User: The target is the manganese transport regulator from the Asgard group: MSKVTPAEEEYLETFFWFYEYGNRHVKTNQIAEMMNVDPGTVTSMLKKLAKKELIDYKPYYGAQLTAKGEKVAVKVVRKHRLSESFLEWLGLPWSKIHEEACKWEHILTDEIAAMIEERIKPIKTPYGALIPKRDGSTPIIPESKPLALYHAGQIIEITEIIERAIARHFSQEATLQEIYEELEEKGLKPEQQLEIIAIKEREGVKIEKWSLLYDRDMTLKNSKGKKIDIPYYLVNMILAKEVQ

The starting nanobody, numbered sequentially rather than by an antibody scheme, is: QVQLQESGGGTVQPGGSLKLSCSAAPEAFRSLGLMGWFRQAPGQEREFVAGINLHGGSTYYADSVKGRFTISRDNAMNAVYLQMNSVKAEDTAVYYCAAIGIYGVPFGGLQDPYWGQGTQVTVSS

Here is the predicted structure of the unmutated complex.
């Protein structure tokens, strides 16, 4: 029996991305939306992963990584993020790094990953994500919060671009490459400081509209005074901290 | 993972007042971005009542409760409150505290809210 296929690695990596943001229990529809895959296909893969003891899966209640599954997931995420750091070091444009690293994460050997880490000694990726070490995953109270939780008048510093946020929505309307190009073109990268000028709220108060905070367009102002209009799907990819 | 503890339900006369509270353990509370209240009357769908952004303090209200209900937070007590004033018979329902984690926002509302067990509010003459 082979260890873990690239397709299985993608699913385990997806669980870990949910875990990093406090979502240890993940449902089939959440995975289907994030990966842009039919729910039936997701269900089939979850059963396979459960048979390999990589997840604990309960139909209709969702799934979570086992300790064995978490070790595999962390290794894949680590290879992705080491690849991103290496690609940046090679001079690949910021907007092209994510897609290339997605290809590398499944073929990068442990030996090459260790060589990258030893030579470059990266701490964070070009998108602001921390690079896992061999220690176990533990919840950390973040000092960064989603940009959508801030309000007009605040000055924020971008800390992270969440590489997999709302990927299904974007892949149906634009390529991931186009989305990263838009982020770069608008100057929406880690360490950039911006003032929130205006927020355009969505209407509605129904339970499905509780995402009004998530569906907000923003107008920001950069340090040069230029106004930057940011649609909700980019706002939702951004973590930030308040600047004093 | 997050357990929400509601209190304050009971019987109140029309025109009266009642205060509901919802709390969580300190570490759990710090992981939350939005908290609020939903209600469900018998035979009805659960409906939004009020919500609050725990980090900016912005508040949101259903039209049916605007001007009568006030949602507030006390971060030191790890709690949110719903002050219900000028209550009407139509406010009779089970009131549920609900919360979404800080990072629920990047997932476009894909995360289910954490739900409390509910507390009964009965408005009777």
């Amino acid at each position: 029996m082979s260890k873990v296929t690239p397709a299985e690695e993608e699913y385990l990596e997806t669980f870990f991305w949910f875990y990093e943001y406090g979502n240890r229990h993940v449902k089939t529809n959440q995975i289907a939306e994030m990966m842009n895959v039919d729910p039936g296909t997701v269900t089939s893969m979850l059963k396979k992963l459960a048979k390999k003891e990589l997840i604990d899966y309960k139909p209709y209640y969702g799934a979570q990584l086992t300790a064995k599954g978490e070790k595999v997931a962390v290794k894949v995420v680590r290879k992705h993020r080491l690849s991103e750091s290496f690609l940046e070091w090679l001079g690949l444009p910021w907007s092209k790094i994510h897609e290339e690293a997605c290809k590398w994460e499944h073929i990068l050997t442990d030996e090459i990953a260790a060589m990258i880490e030893e030579r470059i000694k990266p701490i964070k990726t070009p998108y602001g994500a921390l690079i896992p070490k061999r220690d176990g995953s533990t919840p950390i109270i973040p000092e960064s919060k989603p940009l959508a939780l801030y309000h007009a008048g605040q000055i924020i510093e971008i800390t992270e671009i969440i590489e997999r946020a709302i990927a299904r929505h974007f892949s149906q309307e634009a390529t991931l490459q186009e989305i990263y190009e838009e982020l770069e073109e608008k100057g929406l990268k880690p360490e950039q400081q911006l003032e929130i000028i205006a927020i355009k709220e969505r209407e509605g108060v129904k339970i499905e509209k509780w995402s009004l905070l998530y569906d907000r367009d923003m107008t920001l102002k950069n340090s040069k005074g230029k106004k930057i209009d940011i649609p909700y799907y980019l706002v939702n990819m951004i973590l930030a901290k308040e600047v004093q | 993972q997050v357990q929400l503890q509601e209190s304050g339900g009971g019987t109140v006369q029309p025109g009266g007042s009642l205060k509901l509270s919802c709390s969580a353990a300190p570490e759990a509370f710090r992981s939350l971005g939005l908290m609020g209240w939903f209600r469900q009357a018998p035979g009805q769908e659960r409906e939004f009542v009020a919500g609050i952004n725990l980090h900016g303090g912005s508040t949101y209200y259903a039209d049916s409760v605007k001007g009568r209900f006030t949602i507030s937070r006390d971060n030191a007590m790890n709690a949110v409150y719903l002050q219900m004033n000028s209550v009407k018979a139509e406010d009779t329902a089970v009131y549920y505290c609900a919360a979404i984690g800080i990072y629920g926002v990047p997932f476009g509302g894909l995360q289910d809210p954490y739900w409390g067990q509910g507390t009964q509010v009965t408005v009777s003459s």

Expert: Every structure and binding outcome here is predicted from a modelled interface, not measured.

User: The first candidate changes binder tyrosine 60 to phenylalanine and tyrosine 103 to proline. Tyr60 touches target Leu213, while Tyr103 meets target Tyr21, Pro146 and Leu239 and hydrogen-bonds to Ser144's backbone. Does this impair binding?

Expert: Yes, predicted binding is severely impaired, so the starting design remains the parent. No reliable pose emerges. Proline cannot reproduce Tyr103's contacts, a plausible cause, though neither substitution is isolated.

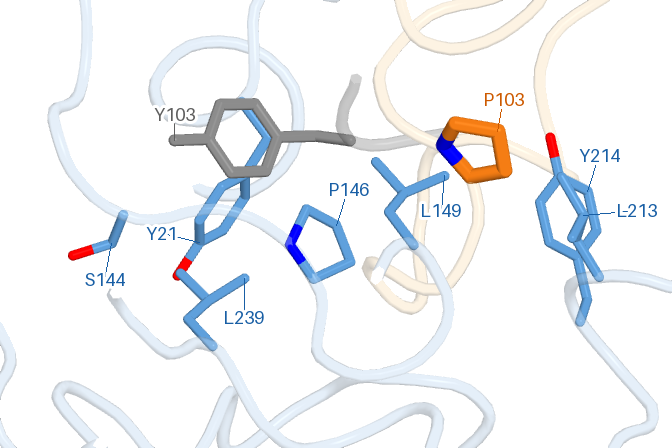
Tyrosine 103 to proline, overlaid on the parent's pose near target Tyr21, Ser144 and Pro146, with the old side chain gray, the new orange and target residues blue. The close-ups each come from a single predicted structure, whose polar contacts are dashed; the text goes by what most predictions agree on, which may be fewer bonds.

User: Binder Ile100 rests against target Trp210, and Ile102 against target Lys145 and Pro146. After isoleucine 100 to tryptophan and isoleucine 102 to lysine, does the binder attach better?

Expert: No, it is predicted to attach far less well, and both are dropped. Its placement is uncertain, but added bulk or a positive charge beside Lys145 could be responsible.

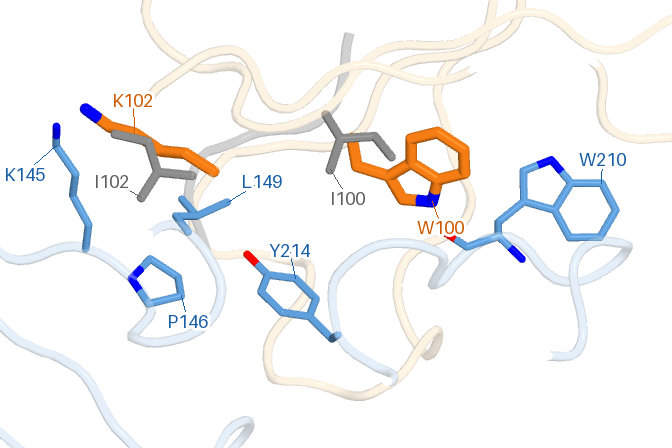
Isoleucine 100 to tryptophan and isoleucine 102 to lysine, near target Lys145, Pro146 and Trp210.

User: Binder Tyr60 contacts target Leu213, and Pro106 contacts target Pro146 and Ile162. How do tyrosine 60 to leucine and proline 106 to asparagine affect the favourability of binding?

Expert: Predicted favourability goes up, making this the parent. Both positions keep those contacts, and Asn106 adds a hydrogen bond to target Asn236's backbone. Either substitution could account for the gain.

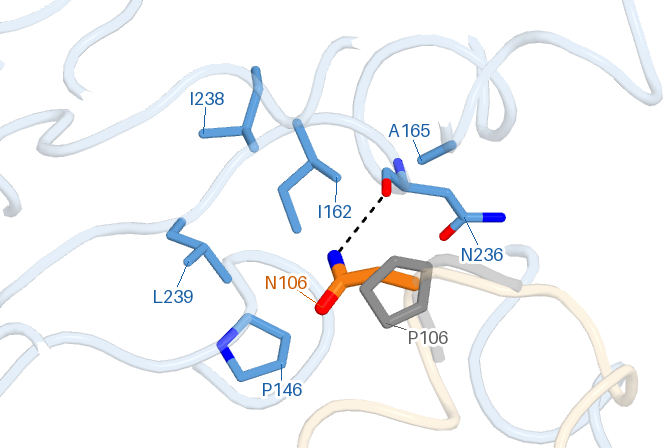
Proline 106 to asparagine, near target Pro146, Ile162 and Asn236.

User: Binder Phe107 lies against target Tyr21 and Met34, and Gly109's backbone hydrogen-bonds to target Tyr214. Do phenylalanine 107 to proline and glycine 109 to serine impair binding?

Expert: Yes, modelled binding weakens, and the parent stays. Pro107 shifts to target His169 and Asn236, while Ser109 only grazes target Phe18 and Asn23. Losing the aromatic contacts may be the cost.

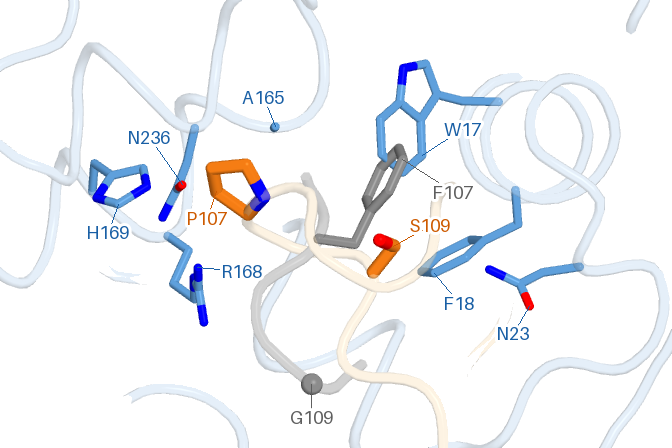
Phenylalanine 107 to proline and glycine 109 to serine, near target Phe18, His169 and Asn236.

User: Binder Asn106 bonds to target Asn236, while Leu110 touches target Glu33 and bonds through its backbone to target Gln30. With asparagine 106 to proline and leucine 110 to glycine, is attachment better?

Expert: No, predicted attachment is poorer, so the pair is rejected. Pro106 loses the Asn236 bond, and Gly110 keeps the Gln30 bond but leaves Glu33. Either loss might matter.

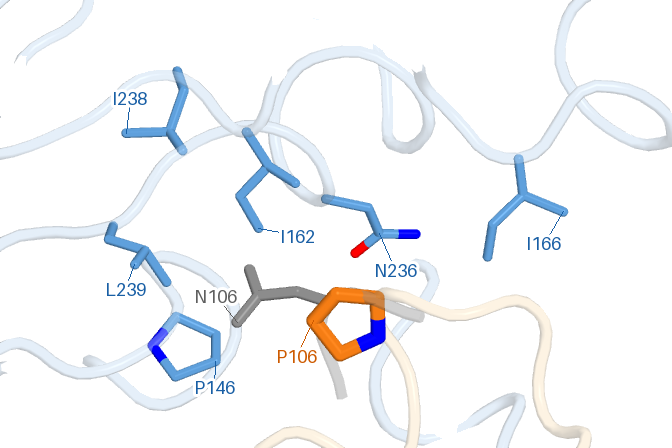
Asparagine 106 to proline, near target Pro146, Ile162 and Asn236.

User: How does favourability respond to asparagine 106 to proline alone, given binder Asn106's contacts with target Pro146, Ile162 and Asn236?

Expert: It rises in the prediction, and this becomes the parent. Pro106 keeps Pro146 and Ile162, and its rigid, nonpolar ring probably suits them enough to outweigh the lost hydrogen bond. By comparison, Leu60 explains the earlier gain and Gly110 the preceding loss.

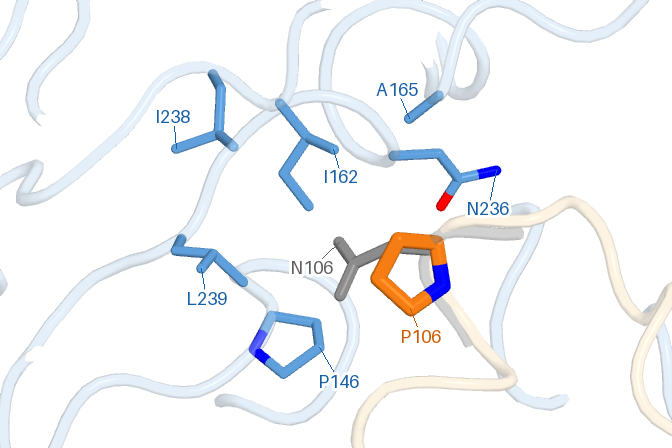
Asparagine 106 to proline, near target Pro146, Ile162 and Ala165.

User: Binder Leu60 now touches target Ile207, Leu212 and Leu213, and Gly109 bonds to target Tyr214. Do leucine 60 to valine and glycine 109 to isoleucine impair binding?

Expert: No, predicted binding is about the same, and the parent is retained. The shorter Val60 loses Ile207, and Ile109 merely brushes target Glu33 and Tyr214. The contacts do not explain this tolerance.

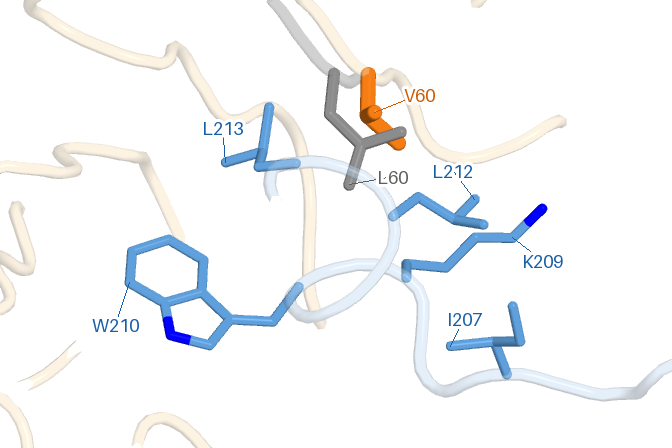
Leucine 60 to valine, near target Ile207, Leu212 and Leu213.

User: Binder Met35 scarcely reaches target Trp210. Does methionine 35 to leucine improve attachment?

Expert: No, computed attachment is far weaker, so methionine stays. Leu35 is similarly marginal, but binder Asn53 and Gly56 lose contacts with target Leu149. The branched side chain may disturb the support for their loop.

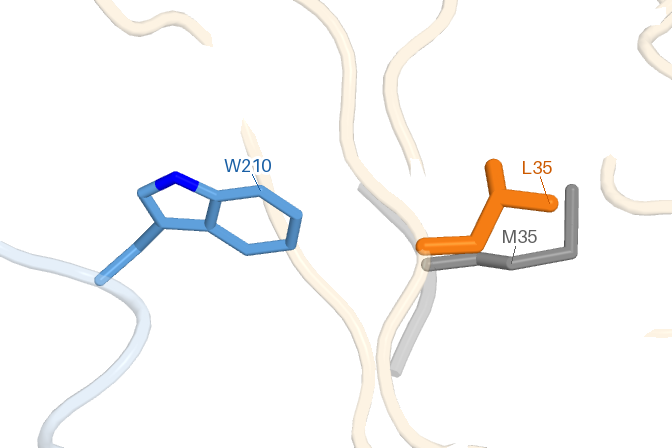
Methionine 35 to leucine, near target Trp210.

User: Binder Gly33 grazes target Leu149, and Ala98 sits against target Trp210. What do glycine 33 to arginine and alanine 98 to serine do to favourability?

Expert: Predicted favourability falls sharply, and neither is kept. Without a dependable pose, crowding by arginine or a hydroxyl poorly suited to Trp210 remains conjecture.

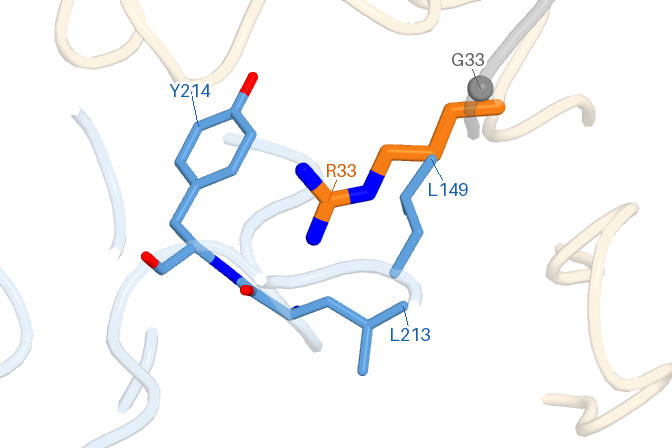
Glycine 33 to arginine, near target Leu149, Leu213 and Tyr214.

User: Binder Phe107 meets target Tyr21 and Met34, while Gly108 skims target Tyr214. Do phenylalanine 107 to proline and glycine 108 to tyrosine impair binding?

Expert: No, modelled binding is roughly unchanged, and the parent stays. Pro107 moves to a patch including target Pro146, Ile162 and Asn236, while Tyr108 reaches target Tyr21, Pro146 and Leu239. The new aromatic ring may stand in for the old one.

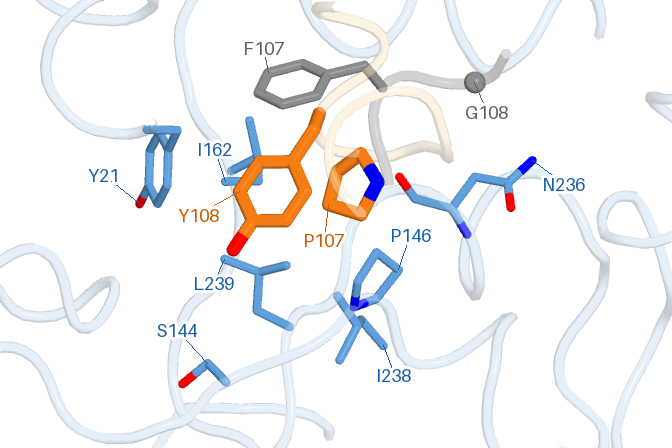
Phenylalanine 107 to proline and glycine 108 to tyrosine, with the parent overlaid on the new pose near target Tyr21, Pro146 and Leu239.

User: Binder Ile100 leans on target Trp210. Does the binder attach better after isoleucine 100 to valine?

Expert: No, it is expected to attach less well, so isoleucine remains. Val100 still meets Trp210 but, being one carbon smaller, probably covers less of the ring.

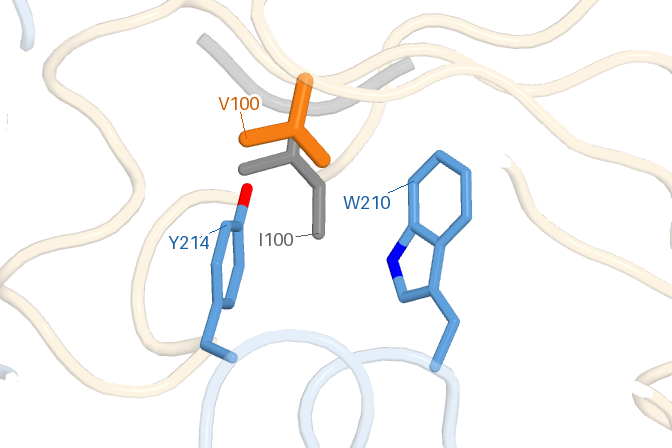
Isoleucine 100 to valine, near target Trp210 and Tyr214.

User: Binder Leu110 touches target Glu33 and bonds to target Gln30. How does leucine 110 to glutamine affect favourability?

Expert: Computed favourability goes down, and leucine is kept. Gln110 retains Glu33 but loses the backbone bond. Since glycine also does worse despite keeping that bond, leucine's nonpolar bulk likely helps seat the loop.

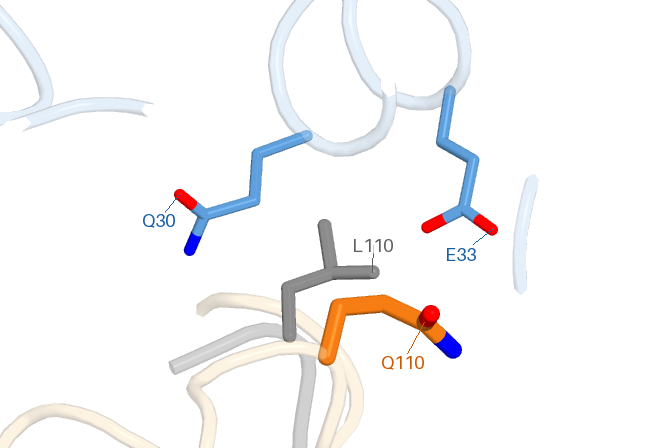
Leucine 110 to glutamine, near target Gln30 and Glu33.

User: Binder Gly109 has its backbone bond to target Tyr214. Does glycine 109 to leucine impair binding?

Expert: Yes, predicted binding suffers, leaving the parent in place. Leu109 loses the bond and only brushes target Ser211. The candidate with isoleucine loses it too without a net penalty, so the bond alone seems an incomplete explanation.

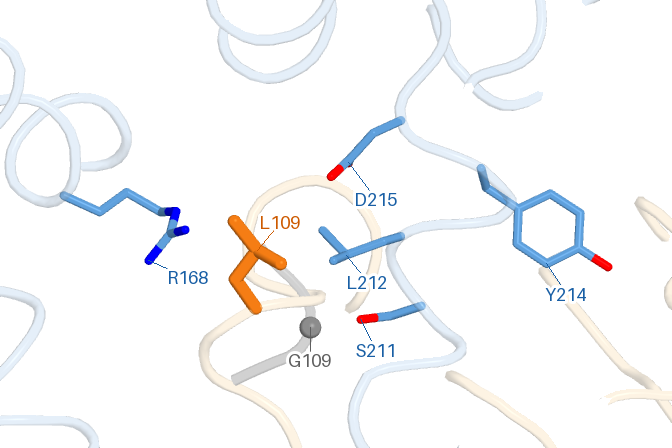
Glycine 109 to leucine, near target Ser211 and Tyr214.

User: With binder Phe107 against target Tyr21 and Met34, does phenylalanine 107 to leucine give better attachment?

Expert: No, predicted attachment is much poorer, and phenylalanine stays. Leu107 touches target Phe18, Tyr21 and Asn23 but loses Met34, and hydrogen bonds elsewhere disappear. This patch appears to prefer an aromatic ring, consistent with Tyr108's apparent compensation.

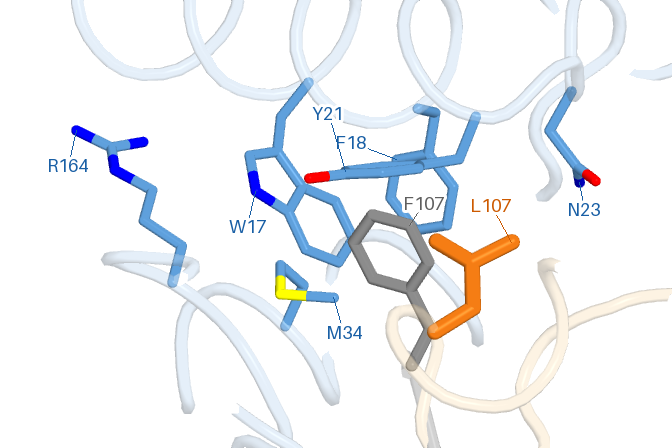
Phenylalanine 107 to leucine, near target Phe18, Tyr21 and Met34.

User: Binder Gly56 and Gly109 make backbone hydrogen bonds to target Leu149 and Tyr214, respectively. How do glycine 56 to serine and glycine 109 to serine affect favourability?

Expert: Predicted favourability goes up, giving a new parent. Both bonds vanish, but Ser56 meets target His151 and Ser109 grazes target Glu33. Binder His55 gains a hydrogen bond to target Lys145, and binder Pro106 reaches target Asn236. The loops may settle more snugly, though neither serine can be credited alone.

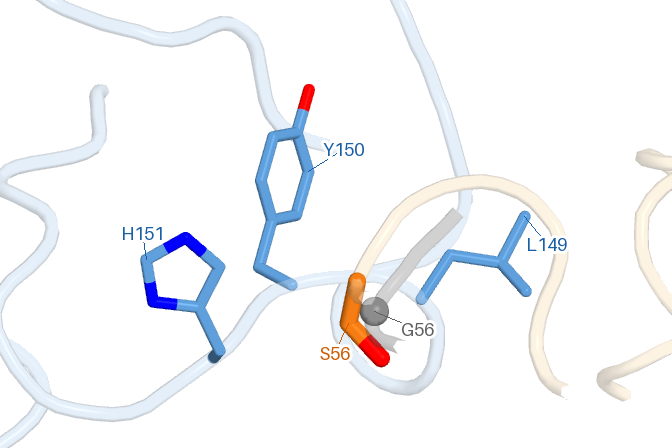
Glycine 56 to serine, near target Leu149, Tyr150 and His151.

User: Binder Phe107 now contacts target Tyr21, Met34, Ile162, Arg164 and Ala165, and Leu110 still meets target Gln30 and Glu33. Do phenylalanine 107 to proline and leucine 110 to glycine impair binding?

Expert: Yes, modelled binding declines, and both are discarded. Pro107 touches target Trp17, Tyr21 and Ile162, while Gly110 keeps only the Gln30 bond. The smaller residues probably bury less surface.

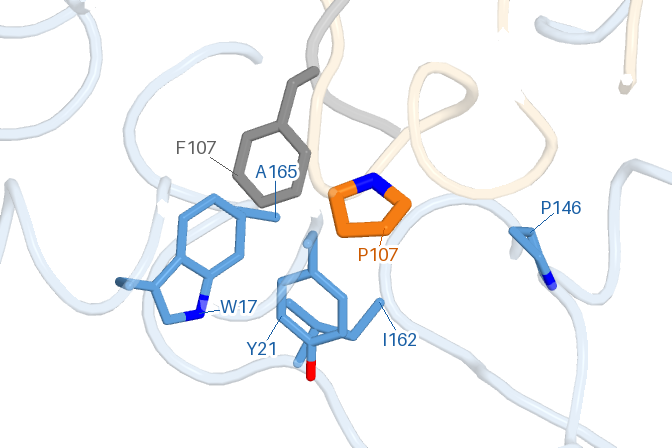
Phenylalanine 107 to proline, with the parent overlaid on the new pose near target Trp17, Tyr21 and Ile162.

User: Binder Ile52 skims target Leu213, and Tyr103 engages target Tyr21, Ser144, Pro146 and Leu239. Is attachment better after isoleucine 52 to tyrosine and tyrosine 103 to histidine?

Expert: No, predicted attachment is weaker, and the parent stands. Tyr52 remains peripheral, while His103 keeps only Tyr21. Histidine's shorter reach is a likely cause, although it is not isolated.

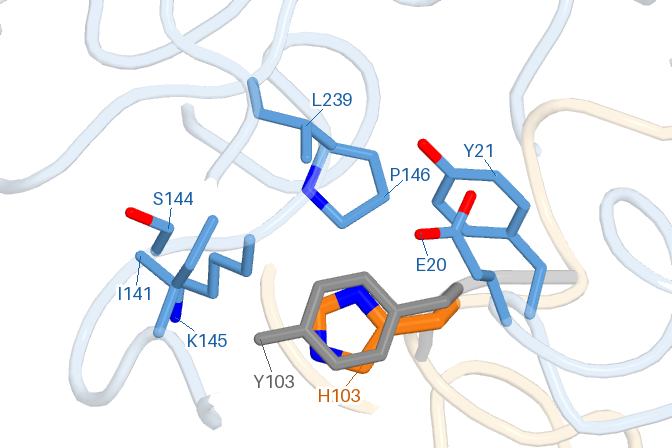
Tyrosine 103 to histidine, near target Tyr21, Ser144, Pro146 and Leu239.

User: Which design is best overall?

Expert: It combines glycine 56 to serine, tyrosine 60 to leucine and glycine 109 to serine. Its interface is confidently modelled, and its predicted binding is far better than the starting design's.

Its sequence is: QVQLQESGGGTVQPGGSLKLSCSAAPEAFRSLGLMGWFRQAPGQEREFVAGINLHSGSTLYADSVKGRFTISRDNAMNAVYLQMNSVKAEDTAVYYCAAIGIYGVPFGSLQDPYWGQGTQVTVSS

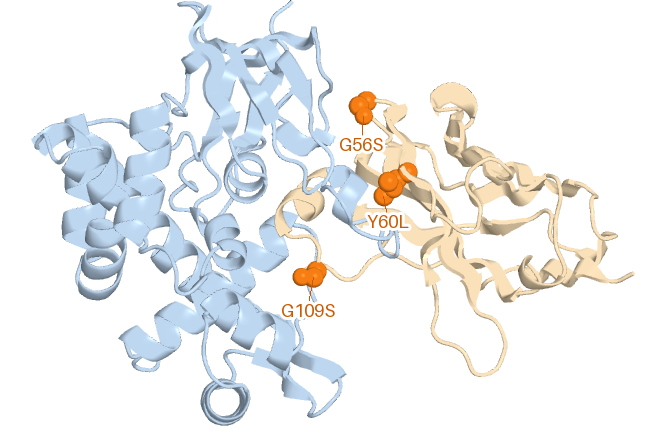
The final complex, with the target pale blue, the binder pale orange and side chains differing from the start as orange spheres.

User: What does this target want from a binder?

Expert: The predictions favour nonpolar cover for target Trp210, supplied by binder Phe38, Phe48, Leu60, Ala98, Ile100 and Pro113. Isoleucine is preferred to valine at 100, and leucine to tyrosine at 60, which also meets target Ile207, Leu212 and Leu213.

They also favour aromatic rings around target Tyr21, from binder Tyr103 and Phe107, supported by a rigid proline at 106 and leucine at 110. Polar links join binder His55 to target Lys145 and binder Gln111 to target Asn23, while binder Asp112 forms a salt bridge with target Lys27, though these positions are never varied. Small serines at binder positions 56 and 109 are favoured as a pair.

In the binder, the predictions argue against leucine at 35, 107 or 109, glycine or glutamine at 110, and asparagine at 106 despite its extra hydrogen bond. Paired substitutions also suggest, less certainly, avoiding replacements for Tyr103 and bulky or charged newcomers at 33, 100 and 102.